# Reading an antibody interface on an archaeal UPF0146 protein

Let's begin with an aspartate. It sits in a short helix on our target, the UPF0146 protein HA275_00930 from a Halobacteriales archaeon, and the starting antibody Fv surrounds it with serines and phenylalanines. Every structure and outcome we discuss is computed, and none is measured.

Here is the target: MHSDSTTSLLSILRPFKRLVEVGIGSRFDVAHSLSENRIIVATDIHQCNPPDGVQFVLDDICDPLLDLYSKADIIYALNLPPELHQPTLNVALQVKSKFLFTTLGNDFPEIPVRIETTPGETIYWALE

Here is the starting design: VH: EVQLVESGGVVVQPGGSLRLSCAASGFTLGFVGMSWVRQAPGKGLEWVSLIFSSRPRTYYADSVKGRFTISRDNSKNSLYLQMSSLRAEDTALYYCASGEFFRRPNDEDNKDVWGKGTTVTVSS VL: DIQMTQSPSSLSASVGDRVTITCQASQVISLLLNWYQQKPGKAPKLLIYDLDDLFTGVPSRFSGSGSGTDFTFTISSLQPEDIATYYCQQNFTLPFTFGPGTKVDIK

Predicted starting complex, target first:
């Protein structure tokens, strides 16, 4: 069963075929659920072991291997630290991808966004 | 007009060394990932090596790791495969290809370009 | 490494026939499966990428389907110019391994 957060995120992300999650960390439920019928690439600066079906690549969004992002229909990031808002936007612009993210606690977007409120999450759309 | 041309394939003795070259025209190598793929006589395709576009991060098939080195020279718009400790099983037609597997599909900049190959024969 | 198998290893069919080739991966590879065509004496050409997306300029008689580990390539109406060997390739995990190929001939 999915939390309200996971349900909200899946509802928004399901329309996309090719997704990249930046900073996957230890939360795999969204990427895992999407991976059955979709191409999911997950990146982090630390080695992570997401479930089979999620393609993990070690990468620093501040010094990115752009090849990893170039096929994305959408880049998304969950609980994205404020210092990574602009670097991730720069990558999404270069590869012409959509970009949305969520933040942790009382962090505010450091870049221009449209806000979408759902039962489980506040979604920040940086590129539509 | 977009073209890859391999060269340098010759007959070489086991244990020998050889450098293959791949010259690109009609597009710039520095913006695409590149691969070497080989095909032994009468056999299927075997991926050999890959170099990413944005940084020179390289990868190799286990069968060639430690013996082959992929590189590129952006000033010459050329890809290279330095081969050493050659074995009979390295005998093959070697293709260079735009091996960018992470590029957006159907983008005008997303090309599927292969050369005609260059033949390496490892024989005494 | 991910092992790729293909069935059949060869086939013969008449012009206009539906041709089906299967490809199986030794582990889950998501949708990251490509199909290449190689005509005798020529370099391979990409036909289908990411499971079911046709590459630019590829005729619509070619299609791909499947999921997980089991994949199918279909030529809906075989044409004389389709005589070739067809390879699947996974690009989920390096090394990006190819299947052994399926040779397609006309009767």
């Amino acid at each position: 069963m999915h939390s309200d957060s996971t349900t909200s995120l899946l509802s928004i992300l399901r329309p996309f075929k090719r997704l990249v999650e930046v900073g996957i960390g230890s939360r795999f439920d969204v990427a895992h659920s999407l991976s059955e019928n979709r191409i999911i690439v997950a990146t982090d600066i630390h080695q992570c072991n997401p479930p089979d079906g999620v393609q993990f690549v070690l990468d620093d969004i501040c010094d990115p291997l752009l090849d990893l992002y170039s096929k994305a229909d959408i880049i998304y990031a969950l609980n994205l630290p404020p210092e990574l808002h602009q670097p991730t936007l720069n990558v999404a612009l270069q590869v012409k991808s959509k970009f949305l993210f969520t933040t942790l606690g009382n962090d505010f977007p450091e870049i221009p966004v449209r806000i979408e409120t759902t039962p489980g999450e506040t979604i920040y759309w940086a590129l539509e | 007009e977009v073209q890859l041309v391999e060269s340098g394939g010759v007959v070489v003795q086991p244990g020998g060394s050889l450098r293959l070259s791949c010259a690109a025209s009609g597009f710039t190598l520095g913006f695409v990932g590149m691969s070497w793929v080989r095909q032994a006589p009468g056999k299927g395709l075997e991926w050999v090596s890959l170099i990413f576009s944005s940084r020179p991060r390289t990868y190799y098939a286990d069968s060639v790791k430690g013996r082959f080195t992929i590189s590129r020279d952006n000033s010459k718009n050329s890809l290279y495969l330095q081969m050493s400790s050659l074995r009979a099983e390295d005998t093959a037609l070697y293709y260079c290809a735009s091996g960018e597997f992470f590029r957006r599909p159907n983008d005008e900049d997303n090309k599927d370009v292969w050369g005609k190959g260059t033949t390496v024969t490892v024989s005494s | 490494d991910i092992q790729m198998t293909q069935s059949p290893s060869s086939l013969s069919a008449s012009v206009g026939d539906r041709v089906t080739i299967t490809c199986q991966a030794s582990q889950v590879i998501s949708l990251l499966l490509n199909w290449y065509q190689q005509k005798p004496g020529k370099a391979p050409k990409l036909l289908i990428y990411d499971l079911d997306d046709l590459f630019t300029g590829v005729p619509s008689r070619f299609s791909g389907s499947g999921s997980g580990t089991d994949f199918t390539f279909t030529i809906s109406s075989l044409q004389p110019e389709d005589i070739a060997t067809y390879y699947c390739q996974q690009n989920f995990t390096l090394p990006f391994t190819f299947g052994p190929g399926t040779k397609v001939d006309i009767k």

Numbering runs sequentially along each chain. Antibody residues carry a heavy-chain or light-chain label, and unlabelled residues belong to the target.

Our aspartate is Asp67, and CDR-H2 covers it and the loop before it. CDR-H3 lies by Ser70 and Lys71, while the light chain meets Lys17, Arg18, Ile39 and Gln55. Each step is made on the running best and compared with it.

## The charged patches and the rim

Step one, heavy-chain R55G + light-chain D50E, is predicted to weaken binding greatly. Heavy-chain Arg55 forms salt bridges with Asp59 and Asp63, which glycine cannot do. Light-chain Asp50 pairs with Arg18 and Lys71, and glutamate keeps the charge but lengthens the reach. The variant has no reliable pose, and either change could be responsible.

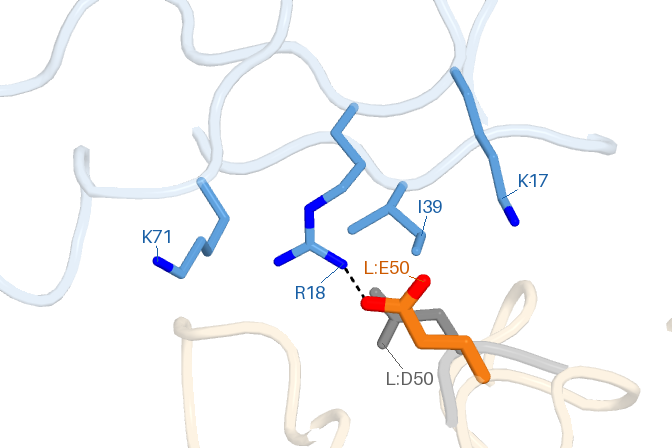
Light-chain D50E beside target Lys17, Arg18, Ile39 and Lys71, with the old side chain gray, the new one orange and target residues blue. Throughout, dashed lines are the polar contacts of just the one model drawn; the text goes by what most predictions agree on, which may be fewer bonds.

In step two, heavy-chain F52G + light-chain S30D, predicted affinity falls sharply. Glycine removes the ring lying against Leu65 and Asp67, while aspartate replaces a serine that hydrogen-bonds to the Arg38 backbone. With no dependable structure, we cannot divide the blame.

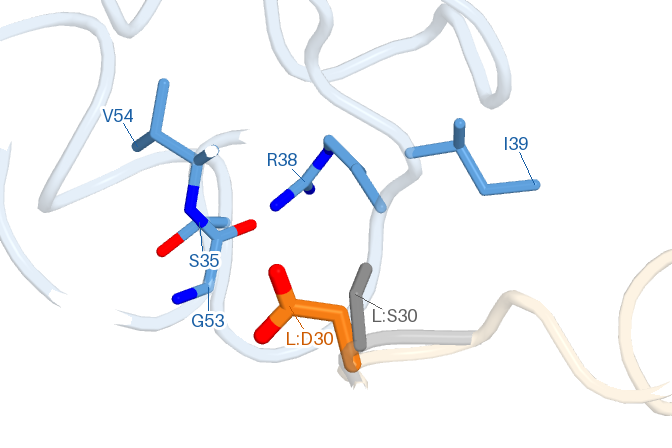
Light-chain S30D, laid onto the earlier design's pose, near target Ser35, Arg38 and Ile39.

Step three pairs heavy-chain P105D + light-chain S30H and gives a much poorer predicted binder. The proline rests against Arg18, and the serine bonds to the Arg38 backbone. Aspartate might seem a natural partner for arginine, but it gives up proline's rigidity, and histidine is far bulkier than serine. Either could explain why the pose becomes uncertain.

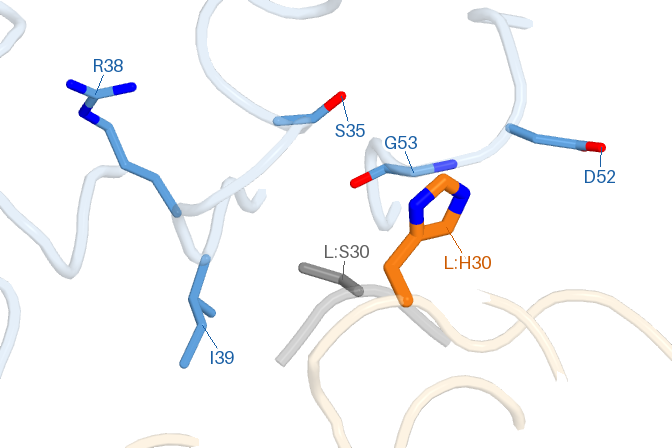
Light-chain S30H near target Ser35, Arg38, Ile39 and Asp52.

## Around Ser70 and Lys71

Step four, heavy-chain E100R + R104V, leaves predicted affinity about the same. Where the glutamate only grazes Ser70, the new arginine packs against Asp67. The valine trades its predecessor's packing on Ser70 for a backbone hydrogen bond there and contact with Lys71. Meanwhile, heavy-chain Phe52 and Ser53 lose their hold on Asp67, so gains and losses may cancel. We keep the starting design.

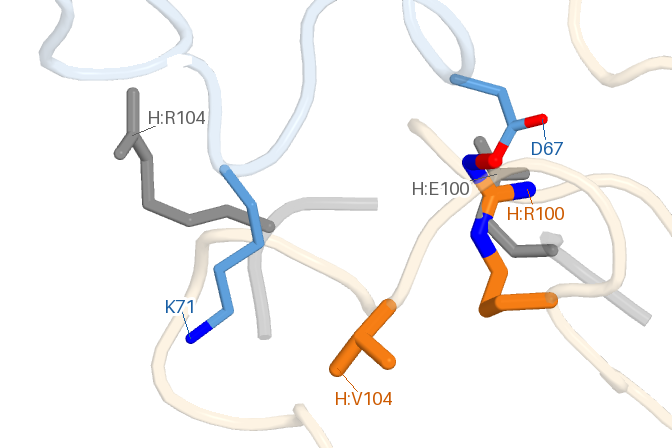
Heavy-chain E100R + R104V near target Asp67 and Lys71, with the old binder laid onto the new pose.

Step five, heavy-chain R103K alone, is disfavored by the calculation. The arginine only brushes Ser70 and Lys71, whereas the lysine settles against Ser70. That hardly looks like a loss, and the contacts do not explain the result.

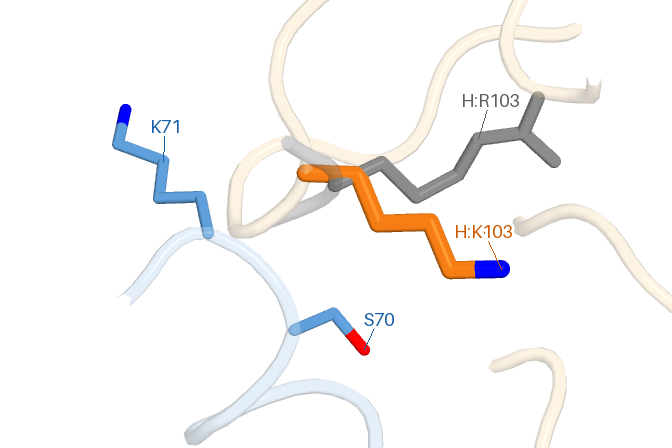
Heavy-chain R103K beside target Ser70 and Lys71.

At step six, heavy-chain R104W + light-chain D52E is expected to hurt badly. A large, rigid ring replaces the flexible arginine on Ser70, and the aspartate paired with Lys17 grows by one carbon. Crowding or a misplaced charge could be at fault, but there is no trustworthy pose to tell us.

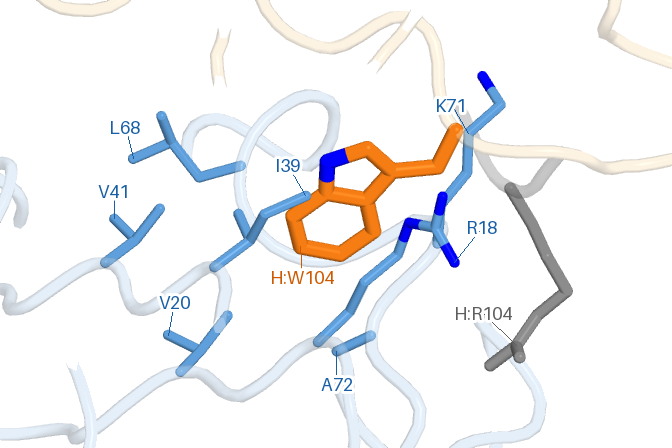
Heavy-chain R104W among target residues including Arg18, Ile39, Leu68 and Lys71.

Step seven, heavy-chain F52L + light-chain D50P, is strongly disfavored, and the model cannot place it reliably. Leucine offers Leu65 and Asp67 a smaller, nonaromatic surface. Proline removes the charge that pairs with Arg18 and Lys71, and it may distort the backbone that bonds to Lys17. Both positions have now appeared twice in large predicted losses, though never alone.

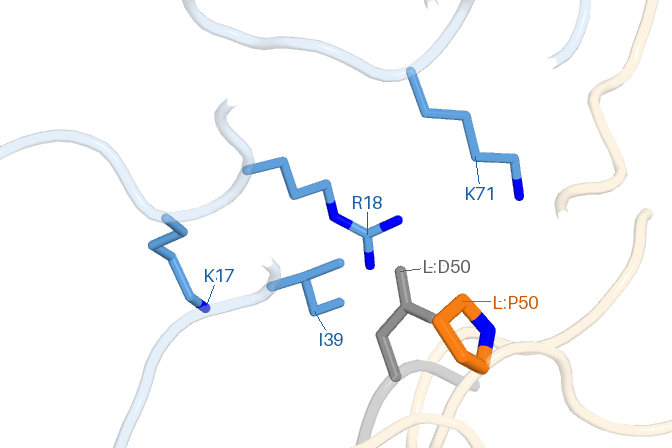
Light-chain D50P beside target Lys17, Arg18, Ile39 and Lys71.

Step eight, heavy-chain F101W + R104K, is predicted to strengthen binding and becomes the running best. The phenylalanine holds Lys71 through a backbone hydrogen bond, while the tryptophan instead packs against Leu68. The lysine leaves the arginine's place on Ser70 to lie along Lys71 and bond to the Ala72 backbone. Heavy-chain Phe102 loses contact with Asp67. A broad ring plausibly suits the leucine, and an amine suits a backbone carbonyl, but the credit belongs to the pair.

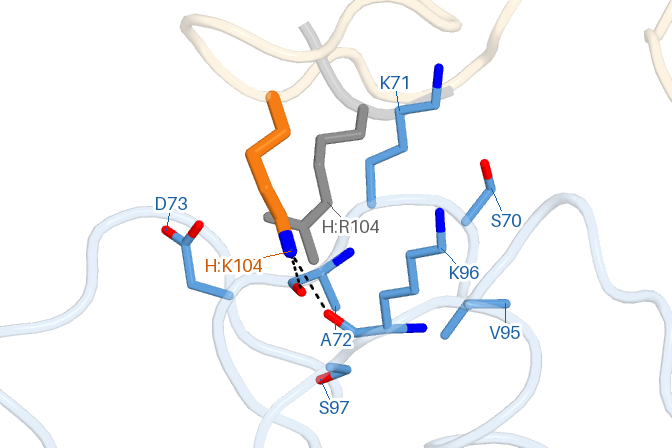
Heavy-chain R104K near target Ser70, Lys71, Ala72, Asp73 and Val95.

## The Ile39 strand and the Asp67 helix

With step nine, light-chain L32D, predicted affinity drops steeply. The leucine packs against Ile39 and Gln55, and the aspartate variant has no convincing pose. Pressing a charge against an isoleucine means stripping away its water, which is probably costly.

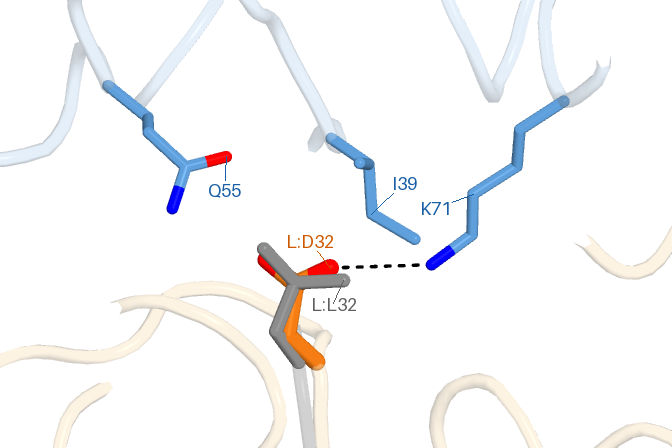
Light-chain L32D beside target Ile39, Gln55 and Lys71.

Step ten, heavy-chain V32Y in CDR-H1, is expected to help, and we carry it forward. The valine makes no lasting target contact, and even the tyrosine only skims Asp67. The gains appear elsewhere: heavy-chain Arg55 packs on Leu65, heavy-chain Lys104 reaches Asp73, and heavy-chain Asp109 forms a salt bridge with Lys96. We can infer an indirect effect, perhaps with the ring bracing neighboring loops.

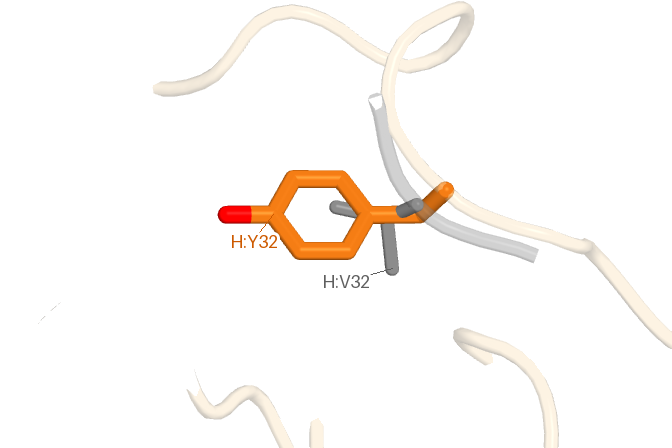
Heavy-chain V32Y, with no target residue close enough to be drawn.

Step eleven, heavy-chain R57V + K111M, makes a far poorer predicted binder. The arginine bonds to the Leu58 backbone and lies against Leu65, whereas valine loses the bond and scarcely reaches Leu65. Neither residue at heavy-chain position 111 steadily touches the target. Heavy-chain Ser54 gains hydrogen bonds to Asp67, but heavy-chain Gly33 loses its own, and the Lys96 salt bridge goes. Losing the arginine is the more visible suspect, though it is not isolated.

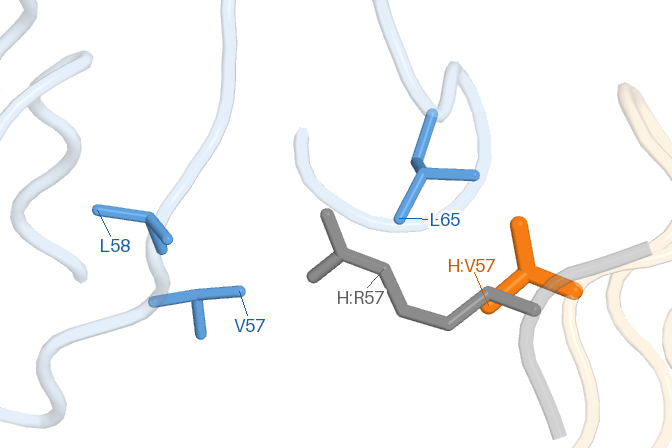
Heavy-chain R57V near target Val57, Leu58 and Leu65.

Step twelve returns to light-chain S30D, now alone, and it is predicted to weaken binding severely. The serine's bond to the Arg38 backbone gives way to no dependable pose at all. If the hydroxyl donates to a carbonyl there, a charged aspartate cannot substitute. This change may therefore have been enough to spoil step two.

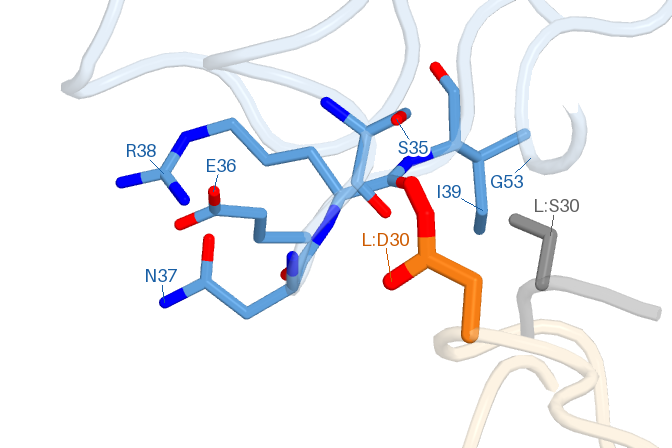
Light-chain S30D near target Ser35, Glu36, Asn37, Arg38 and Ile39.

Step thirteen, light-chain L32N + L94F, is favored by the calculation and takes over as the running best. Asparagine packs on Ile39 as leucine did, and neither residue at light-chain position 94 makes steady contact. Elsewhere, heavy-chain Trp101 reaches Val41. Heavy-chain Ser54 gains bonds to Asp67 and the Lys96 salt bridge disappears, but both also happen in step eleven, so they explain little.

We cannot credit either change alone. Still, asparagine is nearly the shape of aspartate, which suggests that charge was the trouble in step nine.

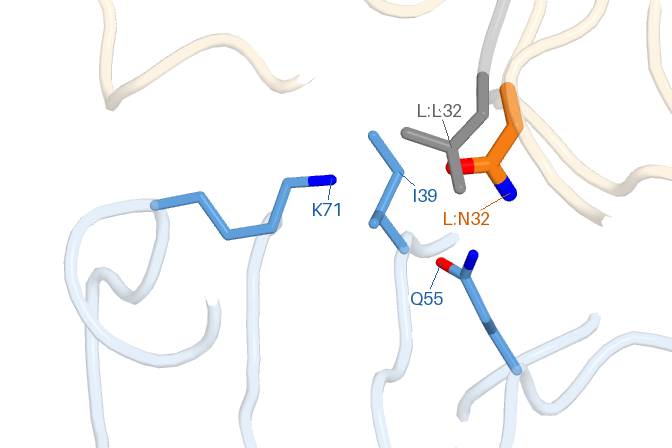
Light-chain L32N beside target Ile39, Gln55 and Lys71.

In step fourteen, heavy-chain F52Y, predicted affinity falls. Tyrosine covers Leu65, Asp67 and Leu68 just as phenylalanine does. However, heavy-chain Ser54 loses its packing on Leu66, and heavy-chain Trp101 loses both Val41 and its bond to the Asp67 backbone. The added hydroxyl seems to nudge its neighbors out of place.

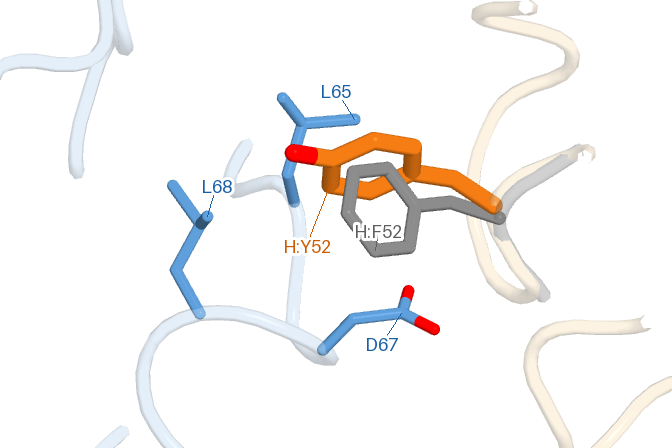
Heavy-chain F52Y against target Leu65, Asp67 and Leu68.

Step fifteen, heavy-chain P105Q, is expected to hurt, so the running best stays. Proline rests on Arg18, while glutamine hardly meets it, and heavy-chain Lys104 loses a bond to the Ser70 backbone. Proline probably holds this turn in shape, which would also fit step three.

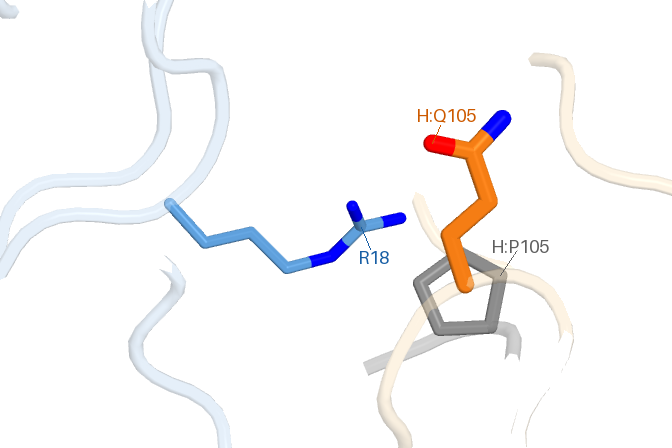
Heavy-chain P105Q beside target Arg18.

## The whole interface

The best design overall comes from step thirteen and carries heavy-chain V32Y + F101W + R104K with light-chain L32N + L94F. It is a far better predicted binder than the start, and its interface is modelled with confidence.

Here is its sequence: VH: EVQLVESGGVVVQPGGSLRLSCAASGFTLGFYGMSWVRQAPGKGLEWVSLIFSSRPRTYYADSVKGRFTISRDNSKNSLYLQMSSLRAEDTALYYCASGEWFRKPNDEDNKDVWGKGTTVTVSS VL: DIQMTQSPSSLSASVGDRVTITCQASQVISLNLNWYQQKPGKAPKLLIYDLDDLFTGVPSRFSGSGSGTDFTFTISSLQPEDIATYYCQQNFTFPFTFGPGTKVDIK

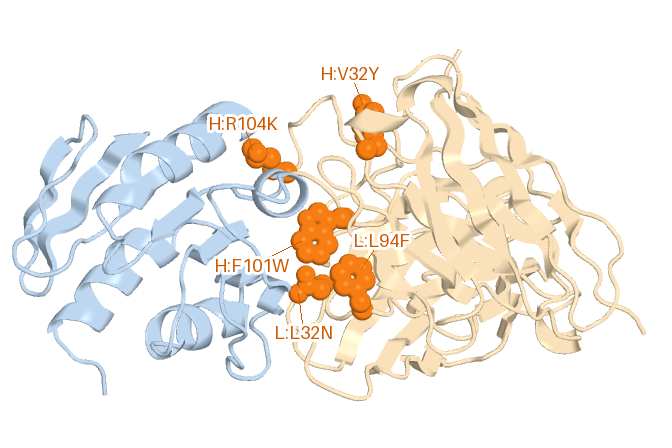
The final complex, with the target pale blue, the binder pale orange and side chains that differ from the start as orange spheres.

So what does this target want? Around Asp67, the predictions favor small hydrogen-bonding serines at heavy-chain 53 and 54, with phenylalanine at heavy-chain 52 covering the nearby leucines. The best design keeps arginines at heavy-chain 55 and 57, bonded to the target's backbone. Tyrosine at heavy-chain 32 appears to support the interface indirectly.

In CDR-H3, the calculation favors tryptophan at 101, spanning Val41, Gln55, Leu68 and Lys71, together with lysine at 104, reaching the backbone of Ser70, Ala72 and Val95. It also prefers arginine at 103 and proline at 105.

On the light chain, the favored design meets Lys17 and Arg18 with aspartates at 50, 52 and 53. It has serine at 30 for the backbone around Arg38, uncharged residues at 31 and 32 against Ile39, and phenylalanine at 92 along Gln55.

The clearest predicted thing to avoid is aspartate at light-chain 30 or 32. Shortening the CDR-H2 arginines or altering the CDR-L2 aspartates also looks risky, though we see those only in paired changes. Even modest swaps need care, since tyrosine at heavy-chain 52 and lysine at heavy-chain 103 each lower predicted affinity.